# Designing an antibody against a Leptospira thioredoxin family protein

The target is a thioredoxin family protein from Leptospira meyeri.

Target sequence: MGIAKDSNRKLIVVFGADWCPDCRALDGIFREPELKALLKENFILFKVDVGRFDKNLSLNEKLGDPIHNGIPALVVIEPTGKILTSTKGGEFSNASKMTKEQVLEYLYRL

Starting antibody Fv, numbered sequentially along each chain: VH: QVQLVQSGAEVKKPGSSVKVSCKASGGTFSDYDYSWVRQAPGQGLEWMGGIILKRDTTNYAQKFQGRVTITADESTSTAYMELSSLRSEDTAVYYCARPDEDNYYPFLAAIWGQGTMVTVSS VL: DIQMTQSPSTLSASVGDRVTITCRASQSTYGLLAWYQQKPGKAPKLLIYKTSNLQSGVPSRFSGSGSGTEFTLTISSLQPDDFATYYCQQFGVIPYTFGGGTKVEIK

Structure prediction before any mutation:
């Protein structure tokens, strides 16, 4: 799935924390050349620090409690402000066991 | 291999204090947080509090606030828990614990000390 | 404080049985739920962390599942070494509370 460049980019809000191994793993995958290019071209990426689940909790609630089943958690928002999808089910909570290809597949479906 | 070795058993009178030590070997002491958990005879586990060394931050369960002090000495790689104003219901085994190195999660009790029995009797 | 309700408190089983222990949290634990095994006179031993992740060195007959506020520990085929008391703990929200325990006894 592709997004028209610049005029229609979706927002990816990533909830995470520095102490979180799975958050660091996902961040590492996002920095790989193919992922970095795809993200830069098609999305606006915004990272939210939740600390020890004691920071930015109001934003988390406003966006539907995406961290409910763990972090890292992603919320994808259309340019209109409508939430397209959320990883509220904990889909990325074990990102340290995920491959680059699994993350690419998720991004392509957005 | 990481080990947590605690100080020996203690018998205390009501109204006194006890300070239990927890010496860490292996790894970098200051990279980890240390938590304290107690268990009264025949009872369940009770989280007392912990210290995050990297942030110089302590947290205590409300039940123990004002009576428990958790500290650490980096030069000896030793964490301490001091419980004051002891009562008979404080009779328990006191454990220290820390996270695993491989999948670090703050305050996850992956590695446990052997426990320290503290008996409070009048 | 998050209250952790563990059931059953005592469970009688035979070697080879499938054993399921449940743990219910009063609010979200953000998936930070652990299971411990404890034998008399010994420190607890971590079995499962973050709901479903098996700790290194723990036999694969142990598994964890759950989401939101409801969690289970399963022993697929109970072995003699598994007669012990089991505790859940949430470690997402301070204070990091434990469940009341489940004693697994020989039938």
């Amino acid at each position: 799935m592709g997004i028209a460049k610049d005029s229609n980019r979706k927002l990816i809000v990533v909830f995470g924390a520095d102490w979180c191994p799975d958050c660091r793993a996902l961040d590492g995958i996002f920095r790989e050349p193919e992922l970095k290019a795809l993200l830069k071209e098609n999305f606006i990426l915004f990272k939210v620090d939740v600390g020890r689940f004691d920071k930015n909790l109001s934003l988390n609630e406003k966006l539907g409690d995406p961290i409910h089943n763990g972090i890292p958690a992603l919320v994808v928002i259309e340019p209109t402000g409508k939430i397209l999808t959320s990883t509220k089910g904990g889909e990325f909570s074990n990102a340290s066991k995920m491959t680059k290809e699994q993350v690419l597949e998720y991004l392509y479906r957005l | 291999q990481v080990q947590l070795v605690q100080s020996g058993a203690e018998v205390k009178k009501p109204g006194s204090s006890v300070k239990v030590s927890c010496k860490a070997s292996g790894g970098t002491f200051s990279d980890y947080d240390y938590s304290w958990v107690r268990q009264a005879p025949g009872q369940g586990l009770e989280w007392m509090g912990g210290i995050i060394l990297k942030r110089d931050t302590t947290n205590y369960a409300q039940k123990f606030q004002g009576r428990v002090t958790i500290t650490a000495d980096e030069s000896t790689s030793t964490a301490y828990m001091e419980l004051s104003s002891l009562r008979s219901e404080d009779t328990a085994v006191y454990y220290c614990a820390r996270p695993d190195e491989d999948n670090y999660y703050p305050f996850l009790a992956a590695i446990w000390g052997q426990g320290t029995m503290v008996t409070v009797s009048s | 404080d998050i209250q952790m309700t563990q059931s059953p408190s005592t469970l009688s089983a035979s070697v080879g049985d499938r054993v399921t222990i449940t743990c219910r949290a009063s609010q979200s634990t953000y998936g930070l739920l652990a299971w411990y095994q404890q034998k008399p006179g010994k420190a607890p031993k971590l079995l499962i962390y973050k709901t479903s992740n098996l700790q290194s060195g723990v036999p694969s007959r142990f598994s964890g599942s759950g989401s939101g506020t409801e969690f289970t520990l399963t022993i697929s085929s109970l072995q003699p070494d598994d007669f012990a008391t089991y505790y859940c703990q949430q470690f997402g929200v301070i204070p990091y509370t434990f469940g009341g325990g489940t004693k697994v006894e020989i039938k």

All structures and binding outcomes here are computed predictions, not lab measurements.

## The light chain around target F53 and H68

Can I order light Y30D with light Y96F without losing binding? Light Y30, in CDR-L1, rests against target F53 and I67, while light Y96, in CDR-L3, only grazes target R52.

Result: No, predicted binding drops sharply, and the starting design remains the baseline. No reliable bound pose emerges. A small, charged aspartate is plausibly a poor partner for two hydrophobic side chains, but the two changes cannot be judged separately.

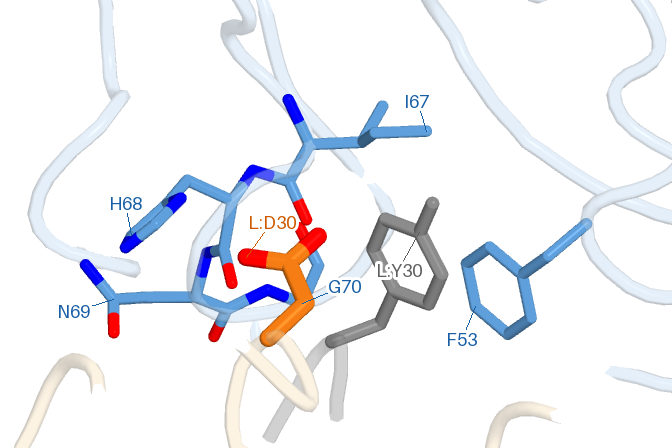
Light Y30D laid onto the earlier design's pose, with the old side chain in gray, the new one in orange, and target F53, I67, H68, N69 and G70 in blue. These views use one predicted model apiece and draw its polar contacts as dashes; some don't hold up in repeat predictions, and the text doesn't count them.

Light L32Q: keep or toss? This CDR-L1 leucine lies against target F53.

Result: Keep; predicted binding improves, and this design becomes the baseline. Glutamine holds on to target F53, while light K50 loses a hydrogen bond to target N94. A polar tip may suit a partly exposed spot, but the contacts do not explain the gain.

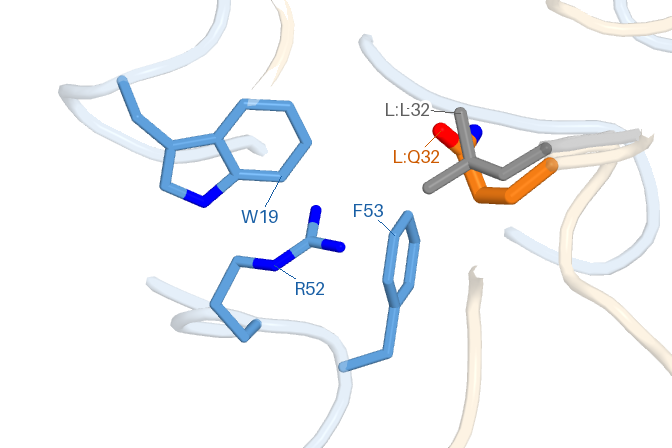
Light L32Q beside target W19, R52 and F53.

Would dropping light G92D from the panel mean missing a better binder? The glycine, in CDR-L3, just brushes target R52 and F53.

Result: No, drop it; modelled binding declines steeply. The antibody can no longer be placed with confidence. Although an arginine is nearby, there may be too little room to fit a carboxylate and keep it solvated beside target F53.

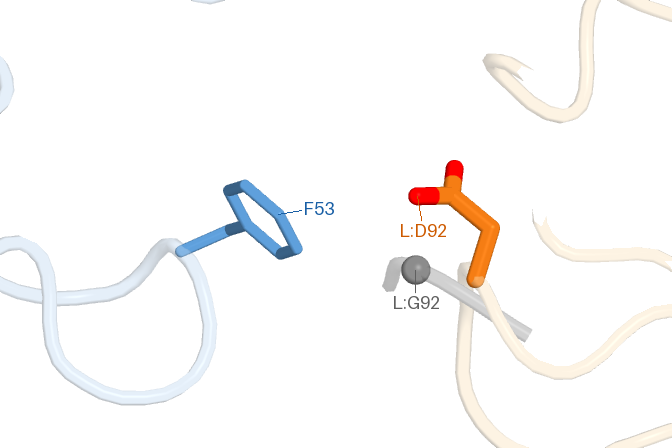
Light G92D next to target F53.

Does light G92V make the antibody stickier? The same glycine, at the edge of target R52 and F53, now becomes a hydrophobic residue.

Result: No, it is predicted to be less sticky. Valine does meet target F53, but hydrogen bonds from light S28 to target H68 and from light framework G68 to target N69 disappear. A side chain here may nudge the light chain out of position, even when its chemistry matches its neighbor's.

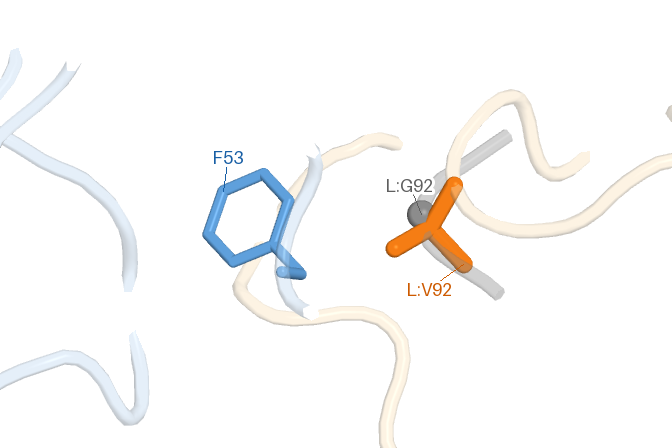
Light G92V next to target F53.

Is light S28L an upgrade over the baseline? This CDR-L1 serine hydrogen-bonds to the backbone of target H68.

Result: No, it is a sideways move in predicted binding, so the serine stays. Leucine leans on target H68 instead, and light K50 regains its bond to target N94. The new contacts appear to offset the lost hydrogen bond.

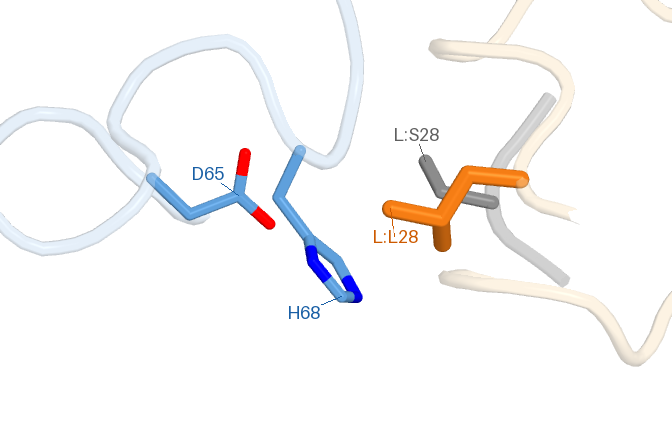
Light S28L with target D65 and H68.

## Both chains, from target W19 and D22 to the F53 patch

Is heavy P106T safe to order, binding-wise? This CDR-H3 proline sits against target W19 and R52.

Result: No, binding is expected to fall a long way. Threonine keeps contact with target R52 but lets go of W19. The proline ring probably both fits the tryptophan and holds the loop in shape.

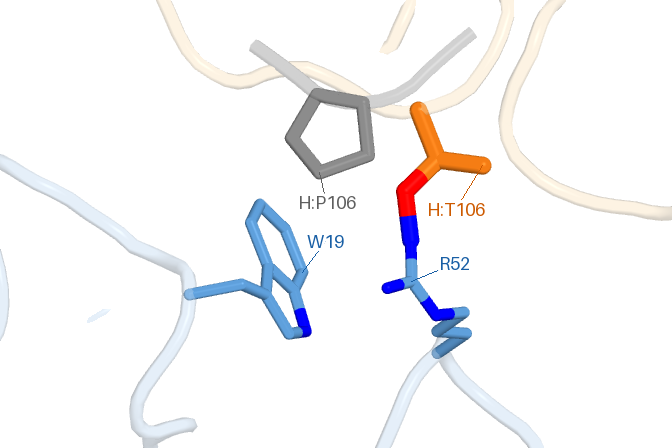
Heavy P106T with target W19 and R52.

Light K50E: keep or toss? The CDR-L2 lysine forms a salt bridge with target D22 and a hydrogen bond to the backbone of target S93.

Result: Toss; computed binding is far worse. Both interactions vanish, and light N53 loses its hydrogen bond to target K97. The glutamate sits close to target D22, so attraction has likely turned into repulsion.

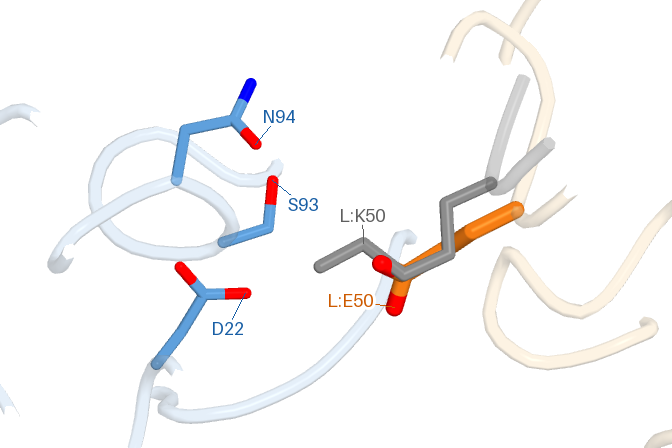
Light K50E with target D22, S93 and N94.

Would skipping heavy P106R with light Y30W mean missing a better binder? Heavy P106 contacts target W19 and R52. Light Y30 lies against target F53 and I67, with a backbone-to-backbone hydrogen bond to target G70.

Result: No, skip it; predicted binding is much weaker. There is no trustworthy pose to inspect. Arginine would remove the proline's rigidity and bring positive charge toward target R52, but the bulkier tryptophan could also be responsible.

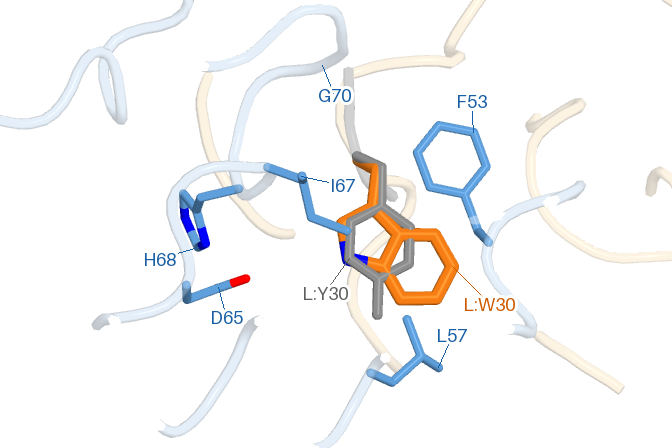
Light Y30W, one of the paired changes, with target F53, L57, D65, I67, H68 and G70.

Do heavy Y105R and light G31S together make the antibody stickier? Heavy Y105, in CDR-H3, covers target P21 and hydrogen-bonds to D22. Light G31, in CDR-L1, skims target H68, N69 and G70.

Result: No, the modelled antibody is far less sticky. Yet the contacts look attractive: arginine stays on target P21 and forms a salt bridge with D22, while serine touches and hydrogen-bonds to target N69. They do not explain the loss, which could come from giving up the aromatic ring, the glycine's compactness, or both.

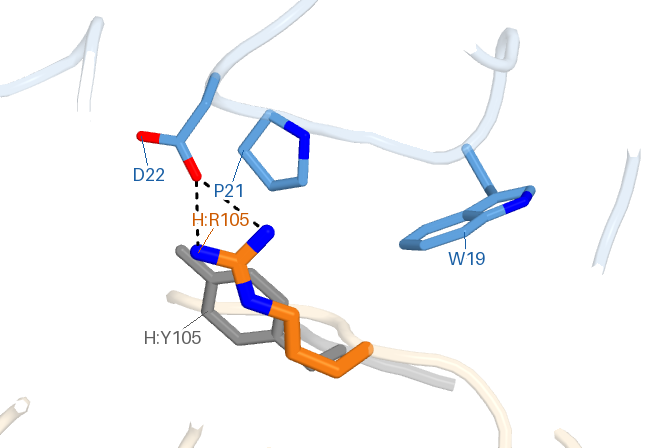
Heavy Y105R with target W19, P21 and D22.

Is light Y30W an upgrade on its own? The tyrosine contacts target F53 and I67, and its backbone bonds to target G70.

Result: No, it is a large predicted downgrade, even with heavy P106 intact. Tryptophan retains those contacts and also reaches target H68, so no missing contact accounts for it. Perhaps the larger ring fits the patch less comfortably.

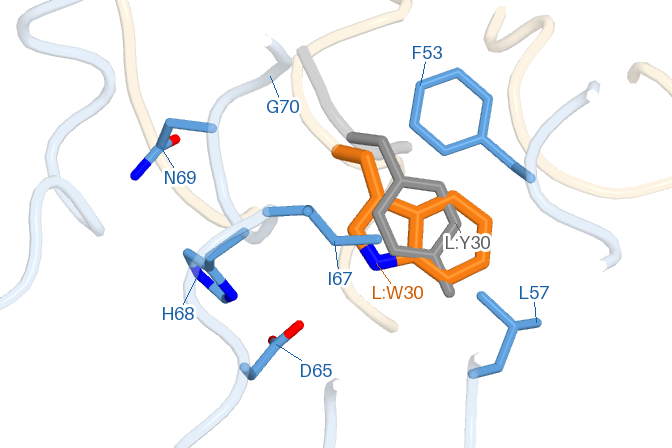
Light Y30W with target F53, L57, D65, I67, H68, N69 and G70.

Can I order heavy F107L with light G92N without worrying about binding? Heavy F107, in CDR-H3, has only a glancing contact with target R52, as light G92 does with target R52 and F53.

Result: No, expected binding plunges, and the pose becomes uncertain. This fits the idea that light position 92 has little room for a side chain, although losing the heavy-chain phenylalanine may contribute.

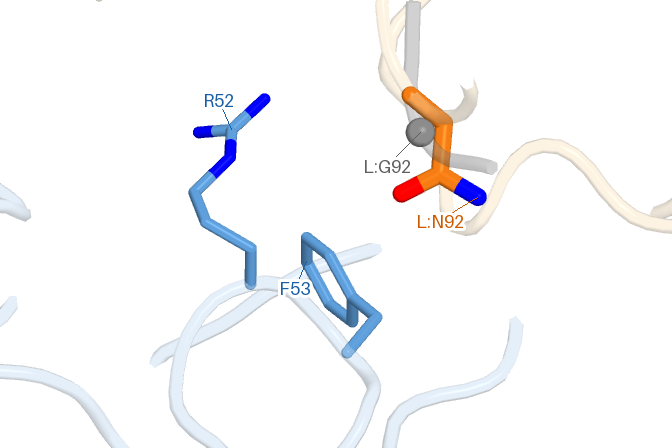
Light G92N with target R52 and F53.

## The edges near target P21 and D65

Heavy N103Y: keep or toss? This CDR-H3 asparagine has no consistent contact with the target.

Result: Keep; modelled binding improves, and the change joins light L32Q in the baseline. Tyrosine settles against target P21 and hydrogen-bonds to D22, a bond that heavy Y105 gives up. Its longer reach and flat ring probably put an idle position to use.

Other contacts shift too. Heavy P106 trades packing against target R52 for a backbone hydrogen bond to it. Light K50 and S67 gain bonds to target N94 and N69 respectively, while light S28 loses its bond to target H68.

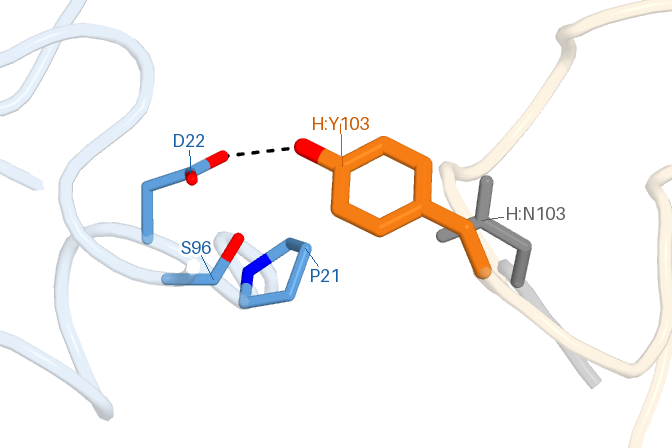
Heavy N103Y with target P21, D22 and S96.

Would leaving out heavy I52D with light S28R mean missing a better binder? Heavy I52, in CDR-H2, makes no lasting target contact, and light S28 now only grazes target H68.

Result: Yes, keep the pair; it is predicted to bind better, and both changes enter the baseline. Light R28 forms salt bridges with target E61 and D65 and lies along D65 and H68, while light S67 loses its bond to target N69. Heavy D52 stays clear of the target. Arginine reaching an acidic patch is the likelier explanation, since the uncharged leucine brought no gain there, but neither change is tested alone.

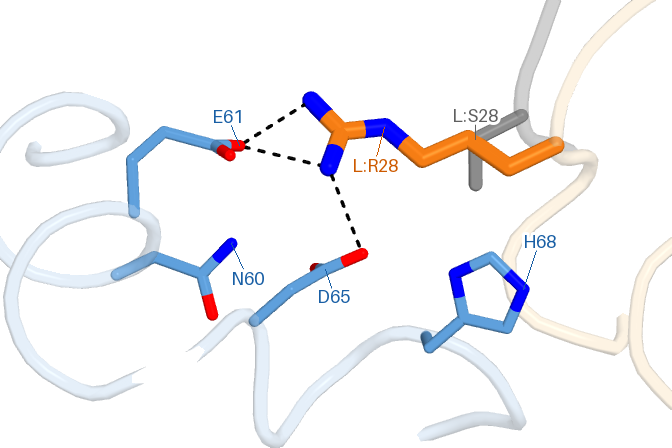
Light S28R with target N60, E61, D65 and H68.

## The loops on either side of target R52

Does heavy Y105G make the antibody stickier? In the current baseline, this tyrosine still rests on target P21.

Result: No, it is computed to be less sticky. Glycine makes no stable target contact, and the surroundings of target R52 rearrange: heavy D33 and D52 form salt bridges with it, the like-charged heavy R55 comes close, and light F91 loses its backbone hydrogen bond to it. The ring seems to help seat the heavy chain.

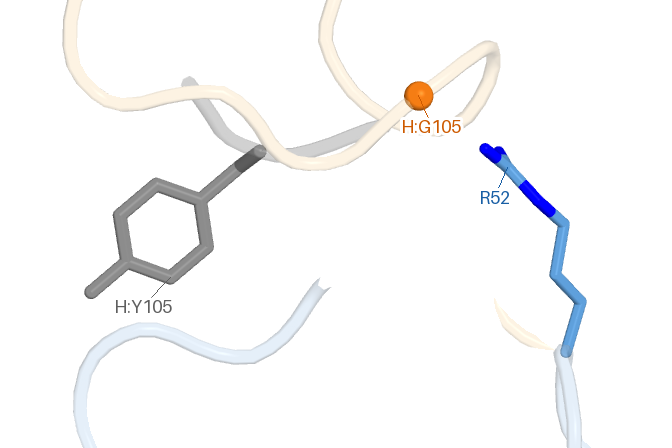
Heavy Y105G with target R52, the old binder laid onto the new pose.

Is light Y30L an upgrade over the baseline? The tyrosine still touches target F53 and I67 and bonds through its backbone to target G70.

Result: No, it is a predicted downgrade. Leucine keeps these interactions and adds both packing and a backbone bond with target H68. Meanwhile, target R52 loses its bond to light F91, pairs with heavy D52 and meets the positively charged heavy R55. With tryptophan also falling short, this site appears to prefer tyrosine's particular shape and chemistry over hydrophobic bulk in general.

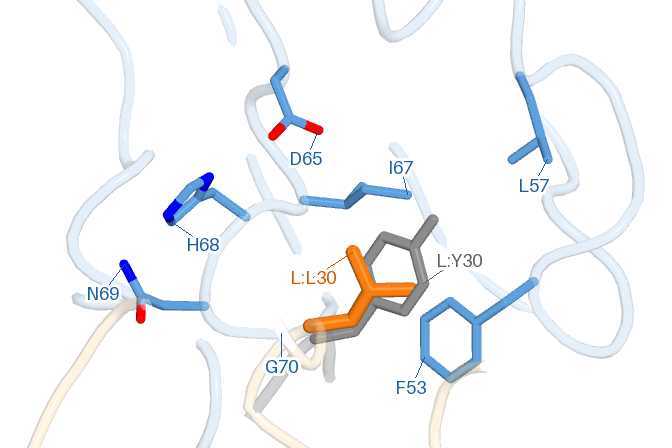
Light Y30L with target F53, L57, D65, I67, H68, N69 and G70.

## CDR-H1, CDR-L2 and CDR-L1

Can I order heavy D31N without losing binding? This CDR-H1 aspartate has no regular contact with the target.

Result: Yes, predicted binding holds steady, and the baseline keeps its aspartate. Asparagine does not engage the target either, so the charge here probably matters little.

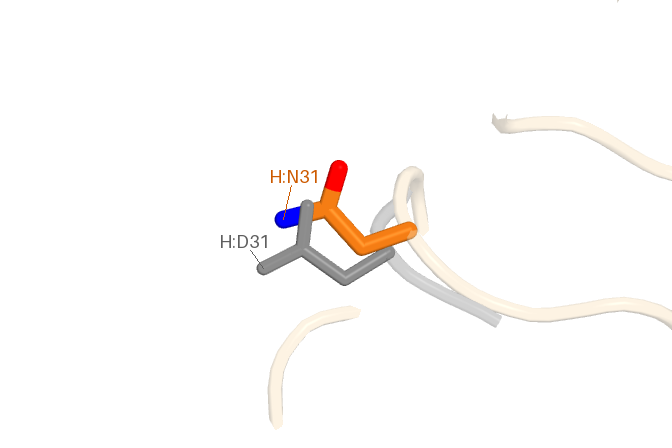
Heavy D31N, with no target residue near enough to draw.

Light K50G: keep or toss? The lysine pairs with target D22 and hydrogen-bonds to the backbone of target S93.

Result: Toss; modelled binding worsens. Glycine reaches neither partner, and light N53 loses its bonds to target N94 and K97. Target R52 again exchanges light F91 for heavy D52 and R55. Since glycine brings no negative charge of its own, the lysine's interactions appear valuable in themselves.

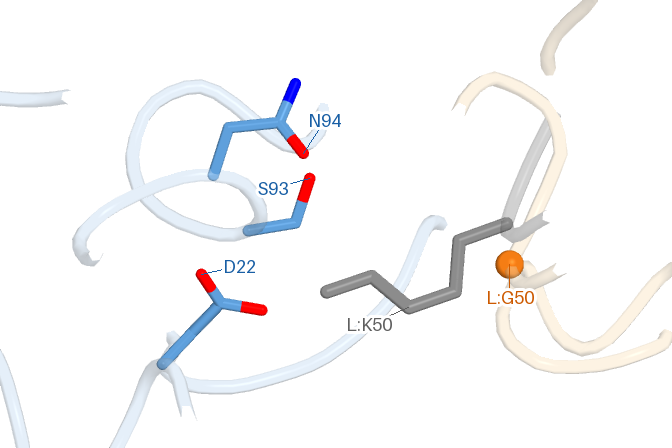
Light K50G with target D22, S93 and N94.

Would dropping light G31Q mean missing a better binder? The glycine lightly touches target H68, N69 and G70.

Result: No, drop it; predicted binding declines. Glutamine presses against target N69, but may keep CDR-L1 from lying close to that loop. The earlier design containing light G31S fits this reading, though it also carries a second change.

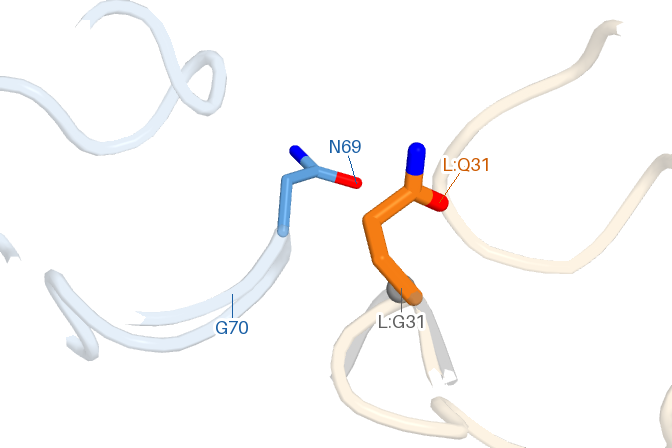
Light G31Q with target N69 and G70.

## The whole interface

The best design carries light L32Q, light S28R, heavy N103Y and heavy I52D. It is predicted to bind far better than the start, with a confidently modelled interface.

Final sequence: VH: QVQLVQSGAEVKKPGSSVKVSCKASGGTFSDYDYSWVRQAPGQGLEWMGGIDLKRDTTNYAQKFQGRVTITADESTSTAYMELSSLRSEDTAVYYCARPDEDYYYPFLAAIWGQGTMVTVSS VL: DIQMTQSPSTLSASVGDRVTITCRASQRTYGQLAWYQQKPGKAPKLLIYKTSNLQSGVPSRFSGSGSGTEFTLTISSLQPDDFATYYCQQFGVIPYTFGGGTKVEIK

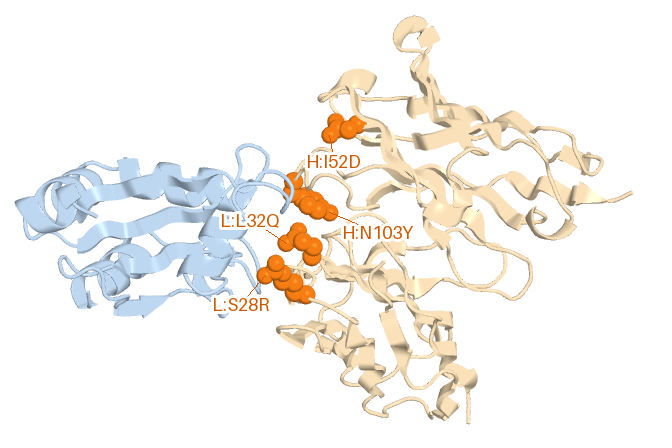
The final complex, with the target in pale blue, the antibody in pale orange, and side chains that differ from the start as orange spheres.

The predictions favor closely fitted rings on this target's hydrophobic surfaces: tyrosine at light 30 against target F53 and I67, tyrosine at heavy 105 against target P21, and proline at heavy 106 against target W19. Beside target F53, glutamine is preferred to leucine at light 32. Tyrosine is also favored at heavy 103, although its contacts with target P21 and D22 are not steady features of the final model.

Around those surfaces, the predictions favor positive side chains facing the target's acids: lysine at light 50 for target D22 and, on the evidence of a paired change, arginine at light 28 for target E61 and D65. In support, light N53 hydrogen-bonds to target N94 and K97, the light G68 backbone bonds to target N69, and target R52 is held by heavy F107 and the backbones of heavy P106 and light F91.

They argue against reversing or removing the charge at light 50, replacing the rings at light 30, heavy 105 or heavy 106, and adding side chains to the glycines at light 31 and 92. Extra contacts alone are a poor guide here, since several designs gain them while losing predicted binding.